The target is a NUDIX family hydrolase from Lachnospiraceae: MLIAERIRGRRKTMSEQIKRVNRELKFKGTIIDFYQDTMEINGDHTVVWDFIKHKGAAAVVPVTEDGKILMVRQYRNALERYTLEIPAGALDEEGEPGFKCAARELEEETGYKSEELEWLITLRTTVAFCNEKIEVYVAKNLIPSNSI

The starting design is a 93-residue minibinder: MSIKEKILAVLQALFEGDEDIEVYIDEDDEIVLYTDAEDVEDAKSAASIVIAALFAQLLGLMSSSDYFDFEDDDDDEDKDTINRAQDALKKLS

Backbone model:
Amino acid sequence: MLIAERIRGRRKTMSEQIKRVNRELKFKGTIIDFYQDTMEINGDHTVVWDFIKHKGAAAVVPVTEDGKILMVRQYRNALERYTLEIPAGALDEEGEPGFKCAARELEEETGYKSEELEWLITLRTTVAFCNEKIEVYVAKNLIPSNSI
Amino acid sequence: MSIKEKILAVLQALFEGDEDIEVYIDEDDEIVLYTDAEDVEDAKSAASIVIAALFAQLLGLMSSSDYFDFEDDDDDEDKDTINRAQDALKKLS
């Protein structure tokens, strides 16, 4: 199966010339900004595509001294249930270093800190309509936040 | 096999047969979860579990789900995802 056939947010094409000629903010939400992009196809017609702008996010795998992984239960309204997830959260500002966000979210969600965060992978999770990027780190040698 | 390639392979196996979800590495060497809007949160939840399960395997915990303390009210979908991820990781070794 060709990638172009699997990308649902786009028309199937192997060689189309696609140019964004305008991006208009349509709604500024609490956690997302919704845009509509005017796209020019092969210089002969235009279409409108939805776009959600995201600041980015970071996540962290917290490893305990005895080799266990700390997880959190997060209510996900879109699923109407709690999910089991590694600690994660959005960047406070566009351009914030991912390791700083990962460290903050670790402390806020688990009560632990770490000075040993190491980048693991980067995920793109919603590319059909969103620019979200999630940097995933591993945290070792966890220290309780209020131990001093 | 690199840790990124293992994560990719497990996610692809987990979503095998789901026409709405695709997992691949892009030209920037980043893992992409391609989904439509209604599947994105399920895909992100599964990825979180796969990443945790992979690290449990690397730490020598690969034969057990005991590194996740399940409670009676935990969702069966999360437990199934963990078991399937562990099975896929075993096939890679």
């Amino acid at each position: 199966m060709l990638i172009a056939e699997r990308i649902r947010g786009r028309r199937k094409t192997m060689s189309e010339q696609i140019k964004r000629v305008n991006r208009e903010l349509k709604f500024k939400g609490t956690i997302i900004d919704f845009y509509q992009d005017t796209m020019e196809i092969n210089g002969d017609h235009t279409v409108v595509w939805d776009f959600i702008k995201h600041k980015g996010a970071a996540a962290v795998v917290p490893v305990t001294e005895d080799g266990k992984i700390l997880m959190v239960r997060q209510y996900r309204n879109a699923l109407e249930r709690y999910t089991l997830e590694i600690p994660a959260g959005a960047l406070d500002e566009e351009g914030e270093p991912g390791f700083k966000c990962a460290a903050r979210e670790l402390e806020e969600e688990t009560g632990y800190k770490s000075e040993e965060l190491e980048w693991l992978i980067t995920l793109r999770t919603t590319v059909a309509f969103c620019n979200e990027k999630i940097e995933v780190y591993v945290a070792k040698n966890l220290i309780p936040s209020n131990s001093i | 096999m690199s840790i990124k390639e293992k994560i990719l392979a497990v996610l692809q196996a987990l979503f095998e047969g789901d026409e709405d979800i695709e997992v691949y590495i892009d030209e920037d060497d980043e893992i992409v979860l391609y989904t439509d809007a209604e599947d994105v949160e399920d895909a992100k939840s599964a990825a979180s579990i796969v990443i945790a399960a992979l690290f449990a395997q690397l730490l020598g915990l690969m034969s057990s789900s005991d590194y996740f303390d399940f409670e009676d009210d935990d969702d069966d979908e999360d437990k199934d995802t963990i078991n399937r991820a562990q099975d896929a990781l075993k096939k890679l070794s």

The site combines a strand edge, a hydrophobic patch and a charged rim. The binder's second strand forms backbone hydrogen bonds with target Thr122 and Arg124. Its second helix covers target Val61, Met71, Ile121, Val136 and Val138, while an acidic stretch farther along the binder meets target Arg73 and Arg81. All structures and binding outcomes here are computed, and none has been measured. Each trial applies swaps to the best binder so far, called the baseline.

Trial 1, Glu30Asp + Tyr34Asp, gives stronger predicted binding. On the second strand, the shorter acid at position 30 moves its salt bridge from target Arg124 to Lys133. Binder Asp34 keeps the tyrosine's contact with target Val127, loses Ala128 and pairs with target Arg8, as does binder Asp36. Better charge pairing may explain the gain, though neither swap is tested alone. Both enter the baseline.

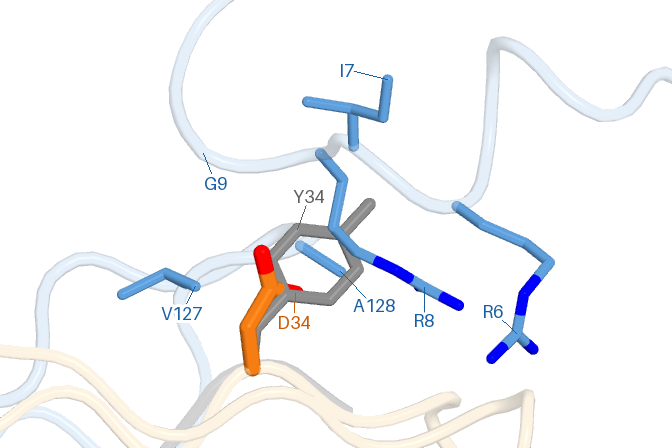
Tyr34Asp near target Arg8, Val127 and Ala128, with the old side chain gray, the new one orange and target residues blue. Here and below, any dashes link polar atoms that lie close in one sampled model; the description keeps to bonds found in a majority of the models.

In trial 2, Asp30Tyr + Asp69His leaves predicted binding about the same. The tyrosine lies against target Thr122, Arg124 and Lys133, so packing perhaps compensates for the lost salt bridge. Binder loop position 69 makes no lasting target contact with either side chain. The baseline stands.

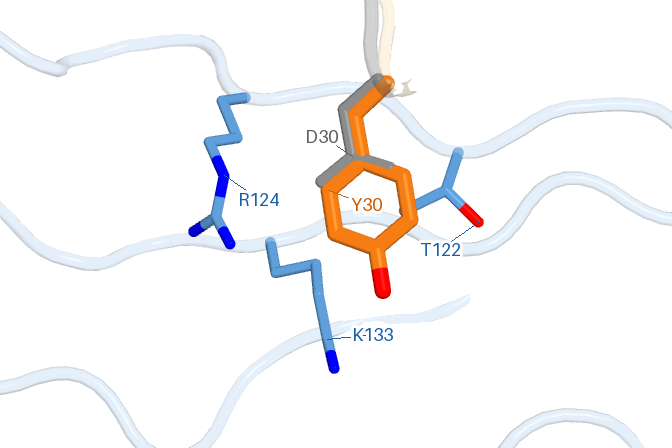
Asp30Tyr beside target Thr122, Arg124 and Lys133.

Trial 3, Glu22Arg + Lys44His, is disfavored by the calculation. On the second helix, His44 still touches target Thr125 but lacks the lysine's salt bridge to target Glu132, as expected of a shorter, mostly neutral side chain. Binder position 22, on the first strand, stops grazing target Arg8, and binder Asp34 and Asp36 lose that arginine too. Either loss could contribute, and both swaps are dropped.

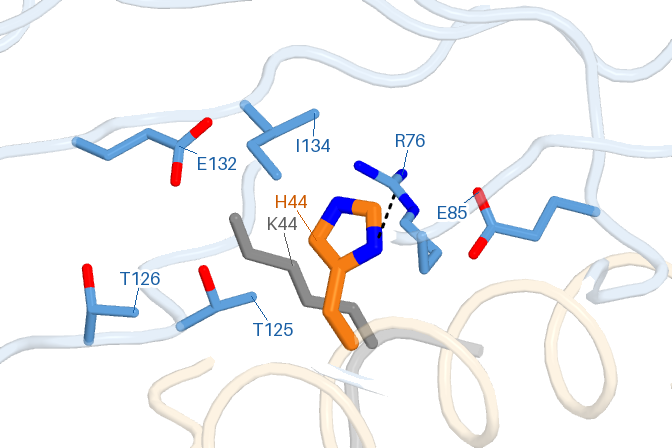
Lys44His among target Arg76, Glu85, Thr125 and Glu132.

Lys44Arg + Ala56Met, in trial 4, is predicted to destabilize the complex. Binder Arg44 preserves the bridge to target Glu132 but brings its positive charge close to target Arg76, and binder Asp36 loses its bridge to target Arg8. Farther along the helix, Met56 meets target Ile69 just as alanine does. Charge repulsion or the methionine's bulk may be responsible. Neither swap is kept.

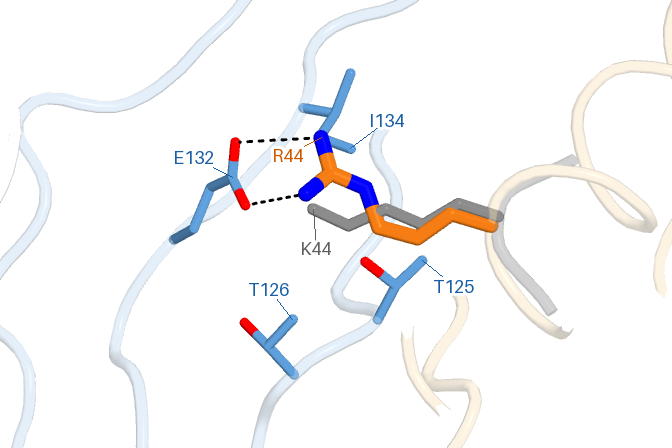
Lys44Arg with target Thr125, Thr126, Glu132 and Ile134.

Trial 5 makes the single swap Asp42Glu, and predicted binding is stronger. On the second helix, the aspartate rests against target Leu79 and forms a salt bridge with Arg81, whereas the glutamate only brushes them. Binder Asp34 and Asp36 also lose target Arg8, and binder Phe68 leaves target Met71. These losses do not explain the gain, but they suggest that the Arg8 contacts are dispensable. The swap joins the baseline.

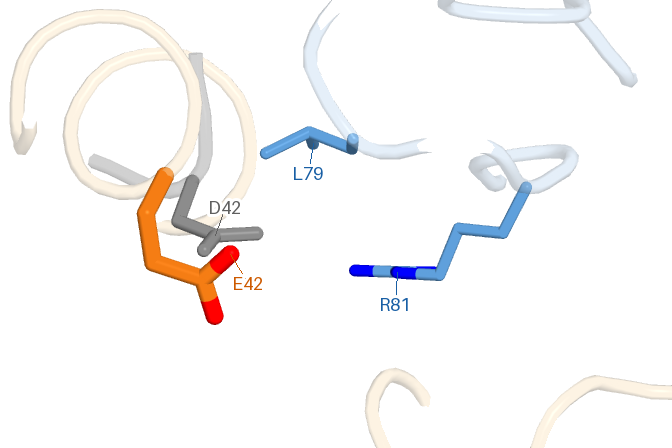
Asp42Glu next to target Leu79 and Arg81.

With Ile7Phe + Asp28Pro in trial 6, predicted binding is weaker. On the first helix, the phenylalanine retains contact with target Ile121 and also reaches Leu123, while binder Phe68 regains target Met71. The loop proline gives up only a faint contact with target Arg124. The contacts offer no clear explanation, although the ring might crowd the interface or the proline strain its loop. Both are discarded.

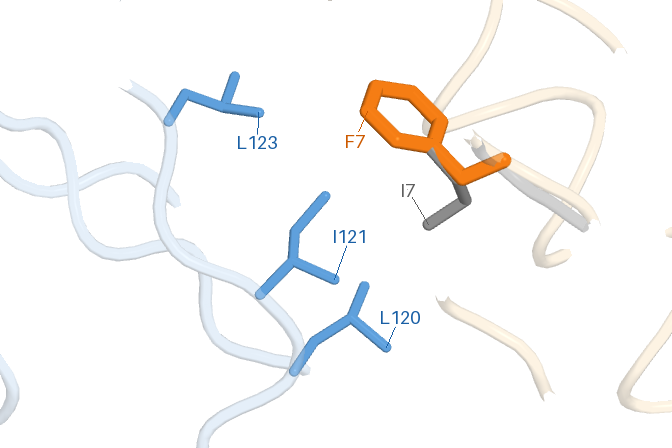
Ile7Phe beside target Leu120, Ile121 and Leu123.

Trial 7, Phe55Val + Ala56Gly + Asp75Phe, is predicted to stabilize the complex. On the second helix, Val55 holds target Val61 and Val138 but releases Val63 and Leu120, and position 56 only skims target Ile69 before and after. Binder loop position 75 trades a salt bridge to target Arg81 for packing against Arg73, Tyr82, Thr83 and Leu84. Burial of this ring is a plausible source of the gain, but the swaps cannot be separated. All three are carried forward.

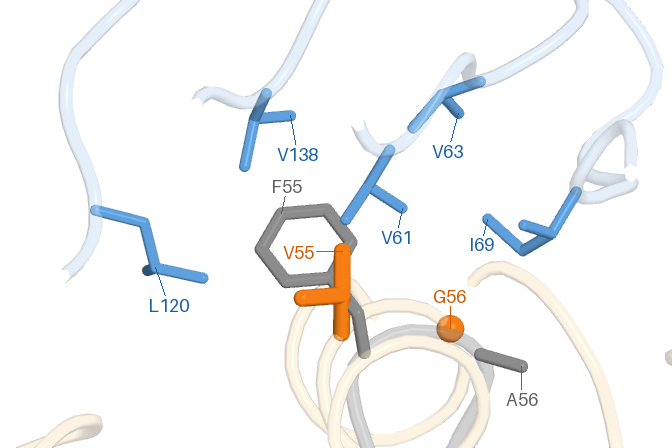
Phe55Val + Ala56Gly among target Val61, Val63, Ile69, Leu120 and Val138.

In trial 8, Ile51Met + Asp72Asn is neutral in the calculation. The flexible methionine on the second helix adds target Ile86 to the existing contacts with Ile121 and Val136, while the uncharged loop asparagine forfeits a salt bridge to target Arg73. Other packing shifts both ways, so gains and losses may cancel. The baseline is unchanged.

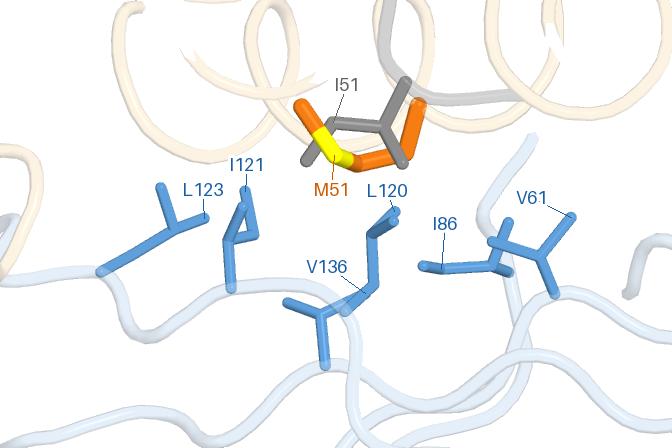
Ile51Met near target Ile86, Ile121 and Val136.

Trial 9 combines Val32Ile + Leu61Thr + Asp78His, and the calculation disfavors it. Strand position 32 keeps the same partners, target Arg124 and Val127, but the loop threonine loses the leucine's contact with target Gly67. On the binder's fourth helix, His78 still touches target Leu84, yet lacks both the aspartate's hydrogen bond to that residue's backbone and its salt bridge to target Arg81. These polar losses are a likely but unisolated cause. None of the swaps is retained.

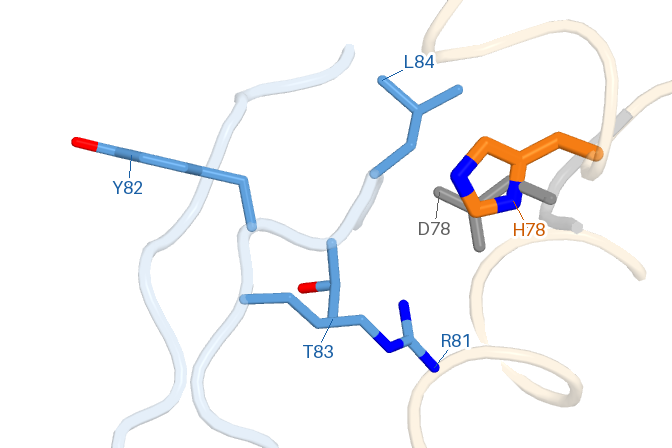
Asp78His with target Arg81, Tyr82, Thr83 and Leu84.

Asp36Glu, in trial 10, makes no appreciable difference to predicted binding. Neither acid at this binder loop position engages the target consistently, and the charge is conserved. The baseline keeps aspartate.

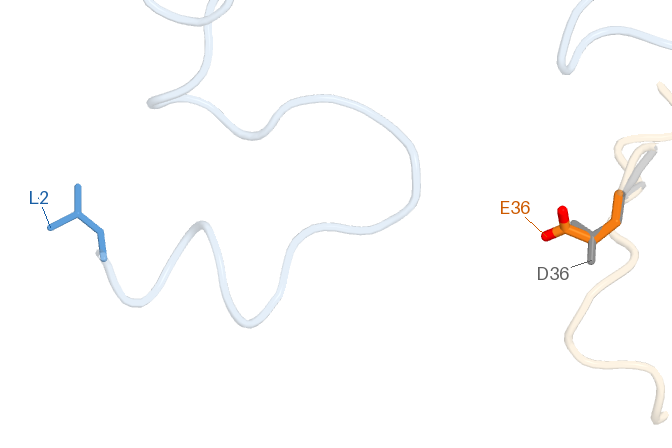
Asp36Glu shown with target Leu2.

Trial 11, Leu61Lys, is favored by the calculation. The lysine preserves the loop's packing against target Gly67 and adds a hydrogen bond between the two backbones. Binder Ile7 also gains contact with target Leu120. Because the new bond involves the main chain, the benefit may come from how the loop sits, with a long polar side chain suiting the edge of the interface. The swap enters the baseline.

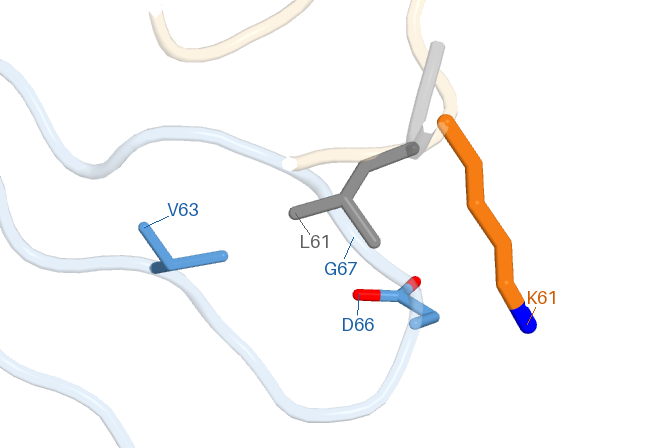
Leu61Lys beside target Val63, Asp66 and Gly67.

In trial 12, Asp30Asn leaves predicted binding essentially level. In this baseline, binder Asp30 forms its salt bridge with target Arg124. The similarly sized amide loses the bridge but still lies against target Thr122 and Arg124, suggesting that the charge matters little. The swap is not adopted.

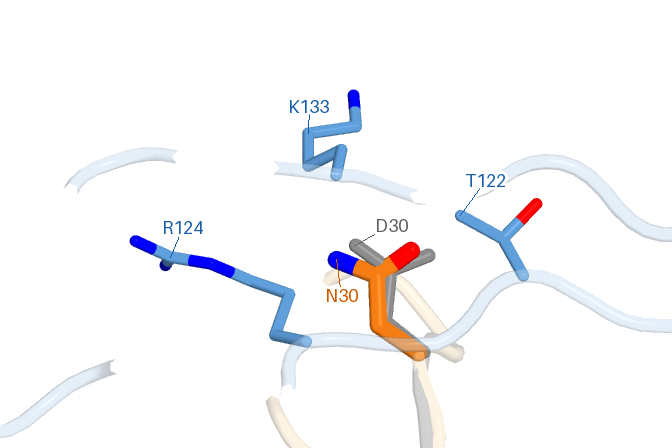
Asp30Asn near target Thr122, Arg124 and Lys133.

Trial 13, Asp30His, is predicted neither to stabilize nor to destabilize the complex. Histidine replaces the salt bridge to target Arg124 with a hydrogen bond and extends its packing to target Lys133, while binder Asp26 loses its own bridge to that arginine. The position again appears tolerant, and aspartate stays.

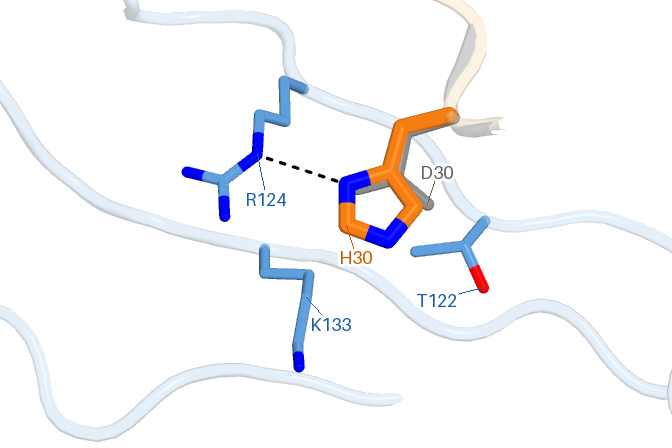
Asp30His with target Thr122, Arg124 and Lys133.

With Val40Ser in trial 14, predicted binding is about the same. The valine on the second helix sits against target Thr126 and Phe129, whereas the smaller, polar serine only grazes target Thr125 and Thr126. This packing seems to contribute little. The baseline is kept.

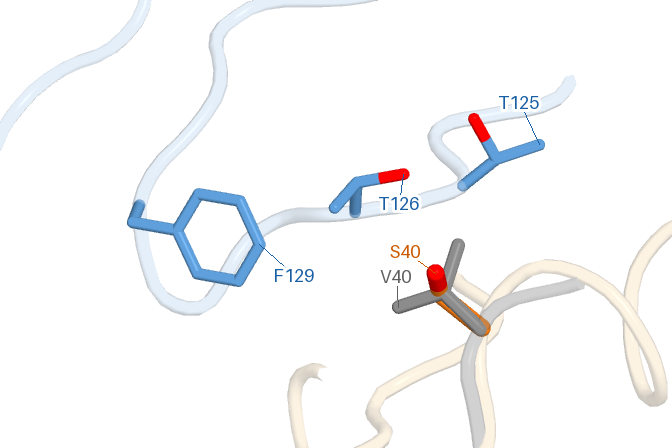
Val40Ser next to target Thr125, Thr126 and Phe129.

Trial 15, Val32Ala, is neither favored nor disfavored by the calculation. Trimming this strand side chain loosens its contact with target Val127, but binder Leu33 gains a backbone hydrogen bond to that residue. Binder Asp28 replaces Asp26 as a partner of target Arg124, and binder Ile7 and Met62 lose target Leu120 and Ile69, respectively. The changes may offset one another, and valine remains.

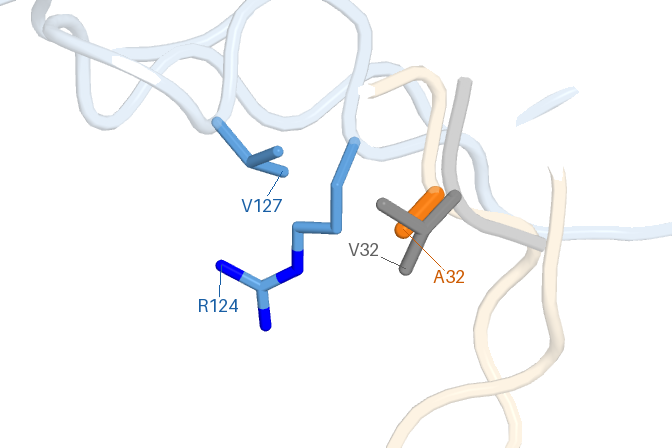
Val32Ala beside target Arg124 and Val127.

The best design overall comes from trial 11 and carries Glu30Asp + Tyr34Asp + Asp42Glu + Phe55Val + Ala56Gly + Leu61Lys + Asp75Phe. Its predicted binding is far stronger than that of the starting design, and its interface is modelled with confidence.

Its sequence is: MSIKEKILAVLQALFEGDEDIEVYIDEDDDIVLDTDAEDVEEAKSAASIVIAALVGQLLGKMSSSDYFDFEDDDFDEDKDTINRAQDALKKLS

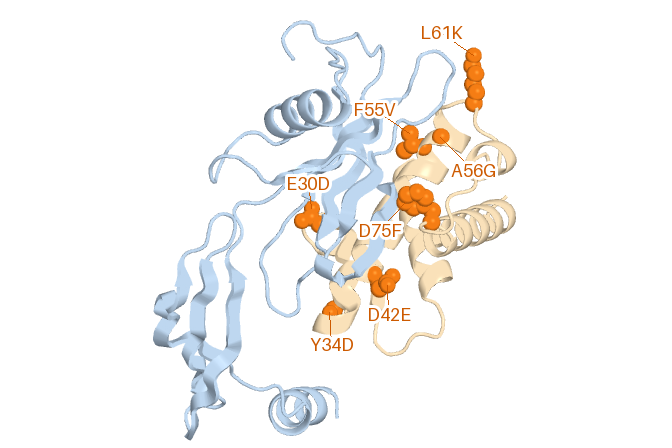
The whole final complex, with the target pale blue, the binder pale orange and side chains that differ from the start as orange spheres.

The predictions favor a binder that combines backbone pairing, nonpolar packing and complementary charges. Binder Ile31 and Leu33 pair with the target backbone at Thr122 and Arg124. Aliphatic side chains at binder positions 3, 7, 51, 52 and 55 cover the hydrophobic patch, and the ring of binder Phe75 lies against target Arg73 and Tyr82 through Leu84. At the rim, binder Lys44 meets target Glu132, acids at binder positions 72 and 74 meet target Arg73, and those at 77 and 78 meet target Arg81.

Glutamate at binder position 42 and lysine at 61 are each favored alone, while Asp30, Asp34, Val55, Gly56 and Phe75 are supported only in combination. Binder position 30 accepts varied side chains, and positions 32 and 40 tolerate smaller ones. The predictions argue for caution with histidine or arginine at 44, phenylalanine at 7, proline at 28, methionine at 56, threonine at 61 and histidine at 78, although each is disfavored only alongside other swaps.